Substitutions in a minibinder against a Pseudomonas DUF1330 protein

The target is a DUF1330 domain-containing protein from Pseudomonas, with this sequence: MHLIEIFLPLNTNDGTPQPVELFRRVREQLAEQFGGVTAFTRNPAKGISLLEGNERSEDDIIVYEVMVEAVDRLWWQSYKRDLEERFHQEKILIRAAAVKIIS

The starting design is a minibinder of 81 residues: MPKTPEEAFEAVKEFVGNPDLTEFVALVRATPEESSELAARMYEYFRKLRRSGELADYELPLTMKEIEEGVFRVKVRRYPN

Co-folded model of the target and the binder:
Amino acid sequence: MHLIEIFLPLNTNDGTPQPVELFRRVREQLAEQFGGVTAFTRNPAKGISLLEGNERSEDDIIVYEVMVEAVDRLWWQSYKRDLEERFHQEKILIRAAAVKIIS
Amino acid sequence: MPKTPEEAFEAVKEFVGNPDLTEFVALVRATPEESSELAARMYEYFRKLRRSGELADYELPLTMKEIEEGVFRVKVRRYPN
């Protein structure tokens, strides 16, 4: 099992809020594709300053989490690029971590 | 009858070209690798059209879910920007 984390900015690079429909569509897409998604707003503290070096991006981020059995790199690379265009970002961070489910 | 990946790709292109249609759904017979390749091709096609300005007014979220072994449900929905 792998935990996939998708980091999306709440604002465009000029500080304008992203339309709420973009986030709803991502959530629906992930839920439909993977059967479920968890979302949480990132703490505005500087805990992820190393990702972009841009404090606005770090302070206003939502993280979507999905669980997958295997990481399909081609699919995730394609989806990452689609998100970059939809959110007007040069780089969207997607992380994958191997995890074990405690039964 | 499930489509082949090529038939599905052609059908998605026809859907995208008709702005009156809001949802495309099809079953596709494919391996997991073939379904990922199909998704990548669809995303690249959408990206090409977006760069040309043909999709400036729309988003086209794509999903692919294996509903039984070797059969994927492909869905594309059209949303206004």

Every structure and binding effect described here is calculated, and none is measured.

The binder meets a mostly helical patch of the target with its second helix and its second and third strands. From the helix, S36 hydrogen-bonds to target D72, A40 rests on target L74, and Y43 lies against target S78, Y79 and D82. Binder R47, R50 and R51 gather around target R81 and E85. From the strands, E59 pairs with target R25 and R86, the backbones of L62 and M64 hydrogen-bond to target Q29 and Q33 respectively, and K75 and R77 pair with target E32.

Each trial alters the binder and is compared with the parent sequence, the best design up to that point.

Trial 1. What do R47E in helix 2 and T63N in strand 2 do together?

Prediction: The modelled interaction gets much weaker. In the parent sequence, R47 lies against target E85 and the like-charged R81, and T63 rests on target Q29 and E32. The variant cannot be placed reliably on the target, so its contacts are unknown, and neither substitution can be blamed alone.

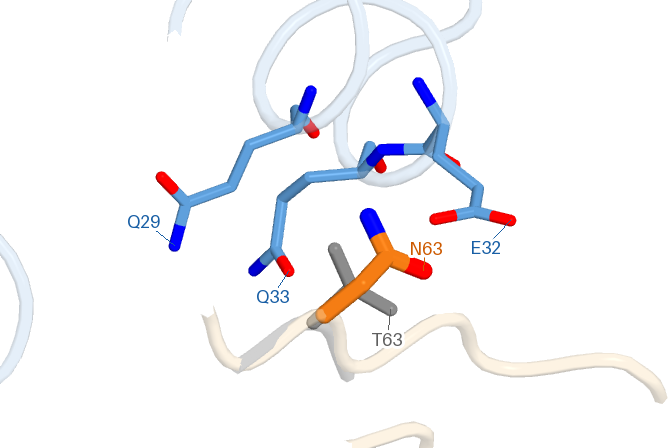
T63N overlaid on the earlier pose, with the old side chain gray, the new one orange, and target Q29, E32 and Q33 blue. Dashes in these pictures mark polar contacts in a single prediction; the text follows the consensus of the predictions, so the two can differ.

Trial 2. How does T63K fare alone?

Prediction: It is strongly disfavored by the calculation. Lysine might seem a good partner for target E32, but no dependable binding arrangement emerges. The short, branched threonine may suit this strand position better.

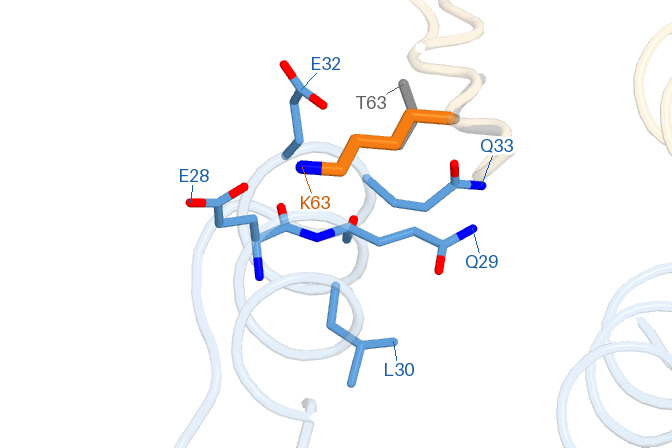
T63K overlaid on the earlier pose, beside target Q29, E32 and Q33.

Trial 3. What follows from R50A in helix 2?

Prediction: A large predicted loss. Alanine cannot make the arginine's salt bridge to target E85, and the binder's placement becomes uncertain. A polar contact here probably helps hold the helix in position.

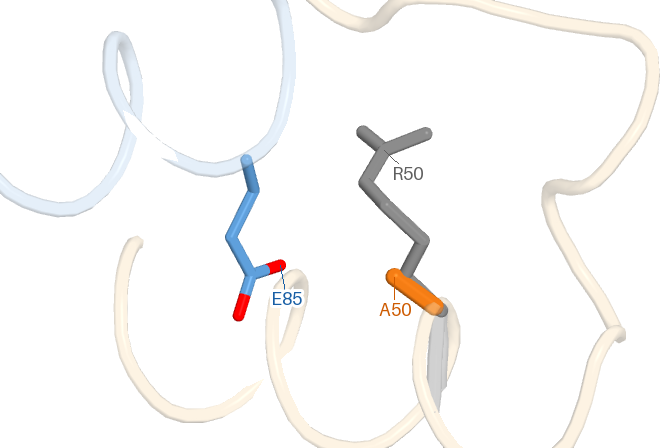
R50A overlaid on the earlier pose, with target E85.

Trial 4. What is the effect of E37R in helix 2 with P80K in strand 3?

Prediction: The pair is predicted to be beneficial, and both substitutions enter the parent sequence. Position 37 only grazes target L74, before and after. Position 80 gives up its backbone hydrogen bond to target R25, while binder N81 gains a hydrogen bond to that arginine. Binder S36 settles against target L74, and binder R47 stops resting on target R81. The credit cannot be divided between the substitutions.

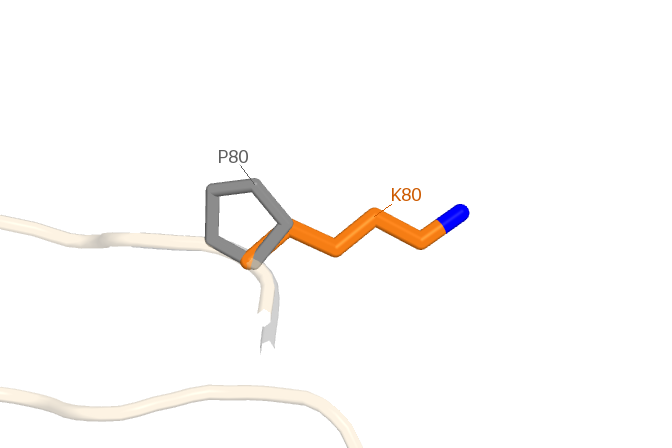
P80K, with no target residue near enough to be drawn.

Trial 5. What does N81H do at the binder's C-terminus?

Prediction: The modelled interaction weakens. Histidine loses the hydrogen bond to target R25 and finds no lasting partner, and binder E59 loses its salt bridge to target R86. These losses apparently outweigh a renewed pairing of binder K75 with target E32.

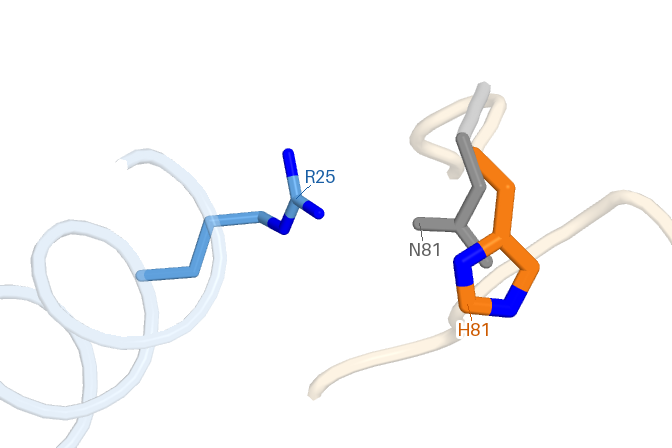
N81H near target R25.

Trial 6. How is E59Y in strand 2 received?

Prediction: It is predicted to be highly deleterious. The glutamate bridges target R25 and R86, and with tyrosine there is no trustworthy model of the complex. A negative charge between these arginines is likely important.

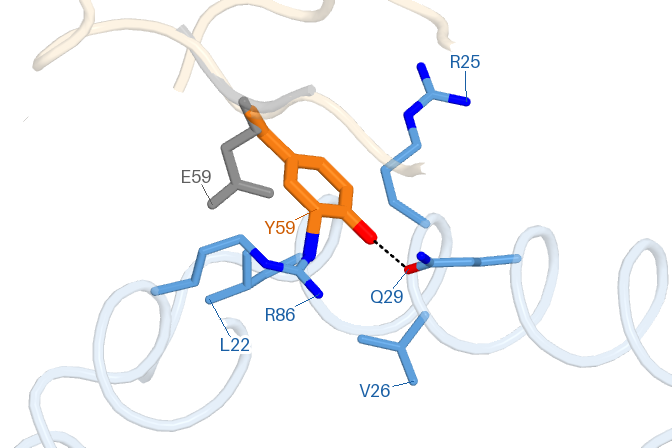
E59Y among target L22, R25, V26, Q29 and R86.

Trial 7. What happens with R50K?

Prediction: The calculation disfavors it. Lysine keeps the charge but only brushes target D82 and E85, and the salt bridges from binder positions 50 and 51 to E85 disappear. Positive charge alone seems insufficient, perhaps because arginine's broad end group offers better hydrogen-bonding geometry.

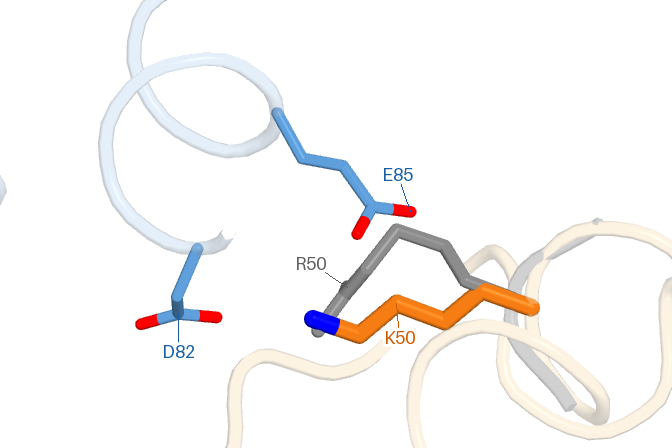
R50K beside target D82 and E85.

Trial 8. What comes of M64T in strand 2?

Prediction: The modelled interaction gets much stronger, and T64 is carried forward. The backbone hydrogen bond to target Q33 persists, and threonine adds a hydrogen bond to target W75. Elsewhere, binder E44 pairs with target R81, and binder S36 eases off target L74. Threonine's hydroxyl and its preference for strands may both contribute.

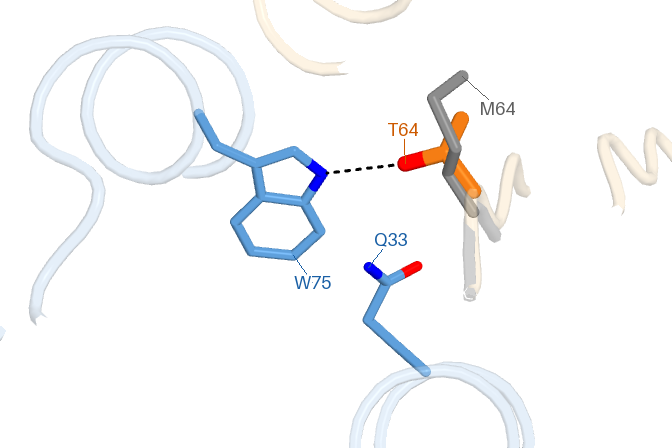
M64T with target Q33 and W75.

Trial 9. How does the design respond to Y43N in helix 2?

Prediction: The result is a large predicted loss. Tyrosine spreads across target S78, Y79 and D82 and hydrogen-bonds to target Q29, whereas asparagine only hydrogen-bonds to S78. Binder R47 and R51 also lose contacts with target E85. The ring probably fills space that a small amide cannot.

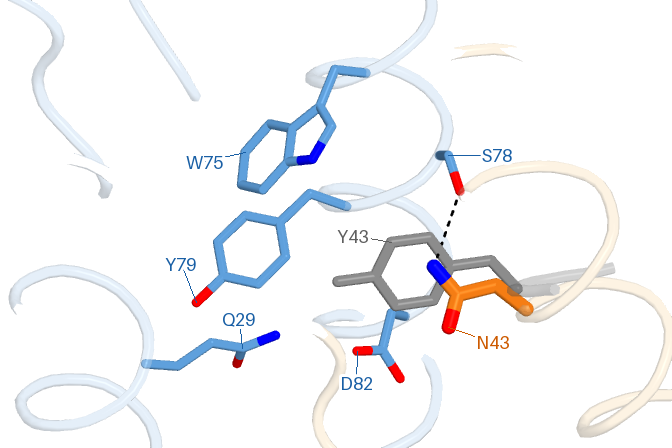
Y43N facing target Q29, W75, S78, Y79 and D82.

Trial 10. What about A39Y, one helical turn away?

Prediction: It is heavily disfavored by the calculation. Alanine scarcely reaches target W75, while tyrosine lies against target W75, S78 and Y79. However, binder Y43 loses its contacts with target Q29, S78 and Y79 and shifts toward target R81 and the backbone of D82. The new ring appears to push the existing one out of its site.

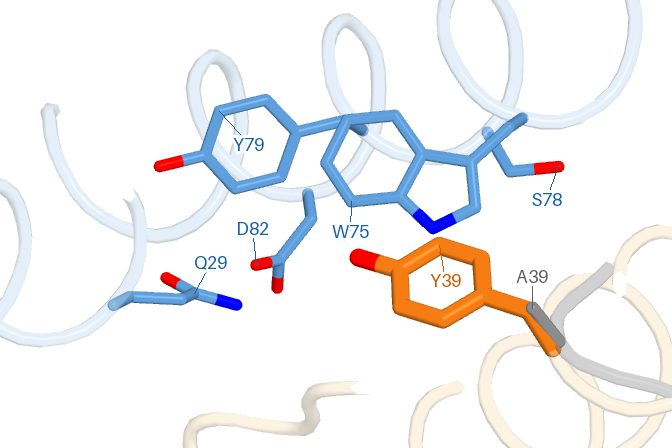
A39Y beside target W75, S78 and Y79.

Trial 11. What does E59Y do now that the parent sequence carries T64?

Prediction: Again the modelled interaction is far weaker. This time the contacts can be read: tyrosine lies against target R25 and R86 and hydrogen-bonds to target Q29. These seem a poor exchange for the glutamate's salt bridges.

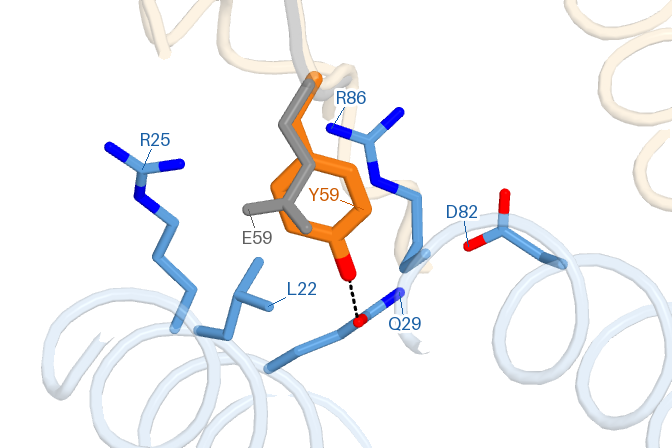
E59Y with target R25, Q29 and R86.

Trial 12. And E59W?

Prediction: This too is predicted to be strongly deleterious. Tryptophan covers target L22, R25, V26 and R86 and hydrogen-bonds to target D82, but it cannot form salt bridges. The links from binder R51 to target E85 and from binder N81 to target R25 also go. At position 59, matching charge appears to matter more than covering surface.

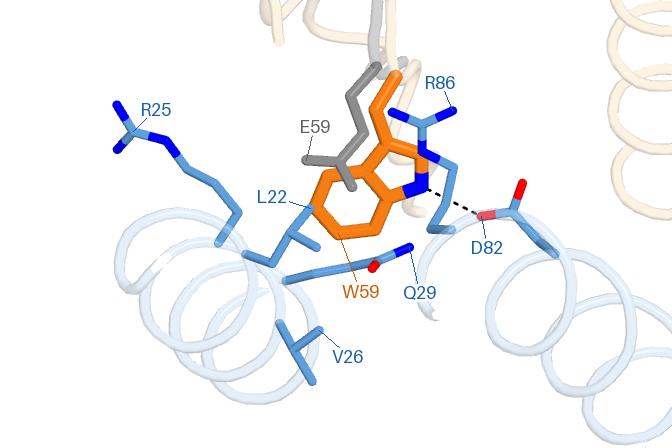
E59W among target L22, R25, V26, D82 and R86.

Trial 13. What is the outcome of E44L in helix 2?

Prediction: It is predicted to be neutral, and the parent sequence keeps E44. The salt bridge to target R81 vanishes, and leucine makes no consistent contact in its place. That bridge probably contributes little.

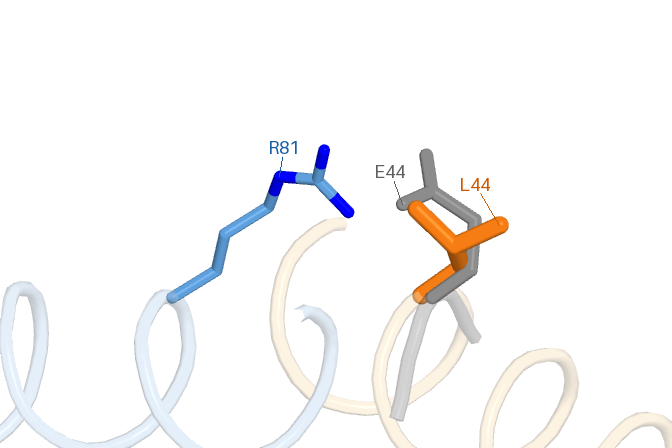
E44L near target R81.

Trial 14. How does T63F compare with the parent sequence?

Prediction: A predicted loss. Phenylalanine rests on target Q29 and E32, as threonine does. Around it, binder T64 and K80 gain hydrogen bonds, while binder E59 stops lying against target R86 and binder E44 loses its bridge to target R81. These mixed changes offer no clear explanation.

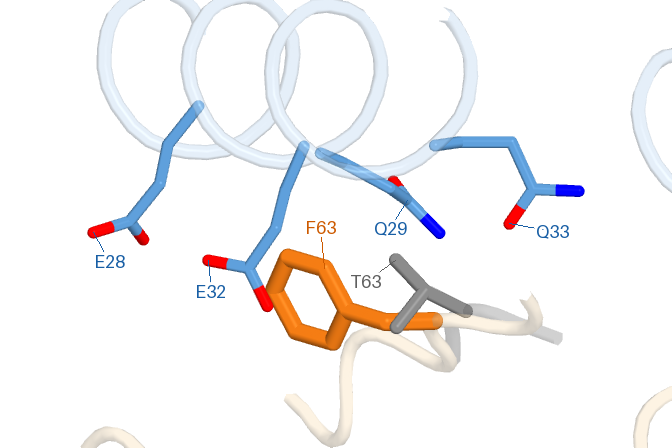
T63F beside target E28, Q29, E32 and Q33.

Trial 15. What results from R77K in strand 3?

Prediction: The modelled interaction is essentially unchanged, and R77 stays. Lysine makes only glancing contact with target E32 where arginine forms a salt bridge, and binder E44 no longer pairs with target R81. Neither bridge looks essential.

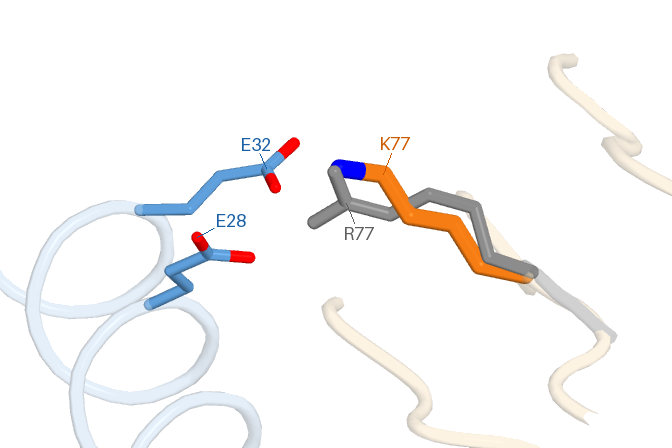
R77K with target E28 and E32.

Trial 16. What does P61V do in strand 2?

Prediction: It brings a predicted gain and joins the parent sequence. Valine sits against target Q29, as proline does. Binder R50 now lies against target E85, the backbone of binder K80 hydrogen-bonds to target R25, and binder T64 trades its hydrogen bond with target W75 for another with Q33. Valine suits a strand better than proline and may let the neighboring residues seat more comfortably.

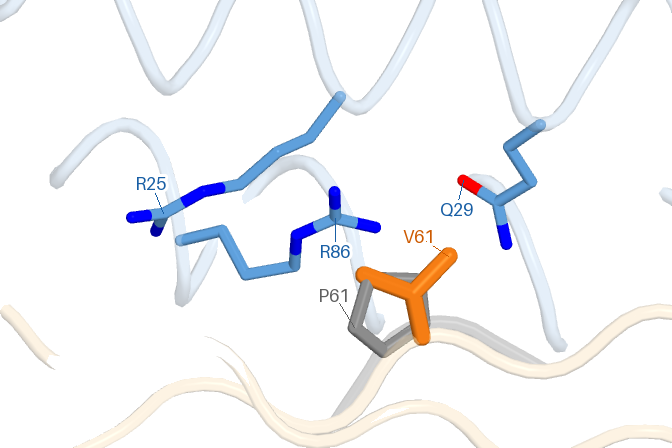
P61V near target R25, Q29 and R86.

Trial 17. How does R50N fare?

Prediction: The calculation has no clear preference, so R50 is retained. Arginine's salt bridges to target D82 and E85 give way to a hydrogen bond from asparagine to E85. Alongside R50A and R50K, which come from earlier parent sequences, this suggests that a well-placed polar contact matters more than charge.

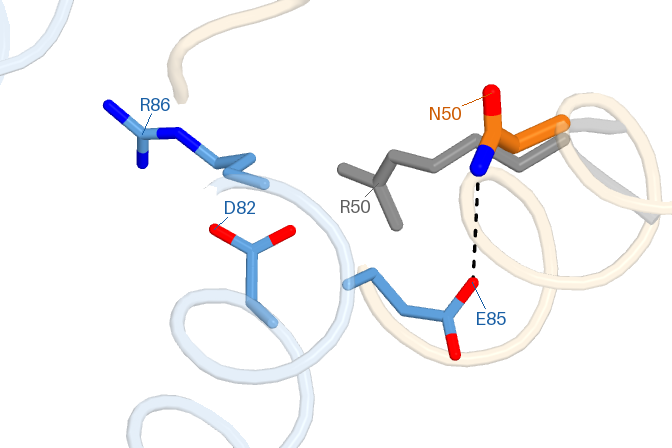
R50N beside target D82, E85 and R86.

The best design overall carries E37R, P61V, M64T and P80K, a large predicted gain over the start, and its interface is modelled with confidence. Its sequence is: MPKTPEEAFEAVKEFVGNPDLTEFVALVRATPEESSRLAARMYEYFRKLRRSGELADYELVLTTKEIEEGVFRVKVRRYKN

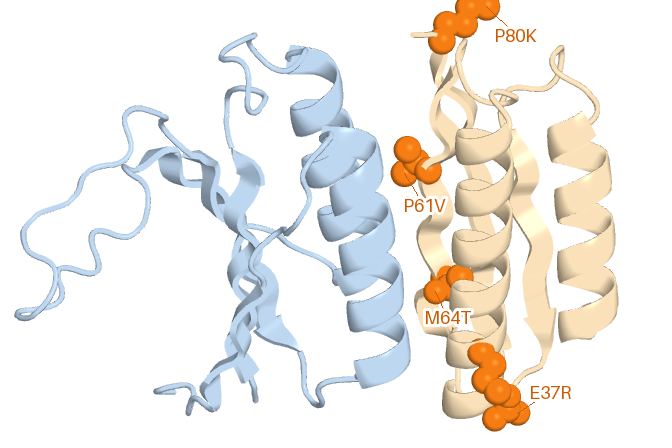
The final complex, with the target pale blue, the binder pale orange, and the side chains changed from the start as orange spheres.

The predictions favor a binder with an acidic side chain at position 59, between target R25 and R86, and a tyrosine at 43 that covers target S78, Y79 and D82 and reaches Q29. A small residue at 39 leaves room for that ring. Position 50 does best with a firm polar contact to target E85, from arginine or asparagine. Along strand 2, the calculation prefers the compact, branched V61, T63 and T64 facing target Q29 and Q33, with the backbone hydrogen bonds intact. At the binder's tail it prefers asparagine to histidine at 81, next to target R25, while R37 and K80 are supported only as a pair.

The salt bridges from binder positions 44 and 77 appear dispensable. The predictions argue against aromatic rings at 39 or 59, asparagine at 43, alanine or lysine at 50, and lysine or phenylalanine at 63, even where the new side chain touches more of the target.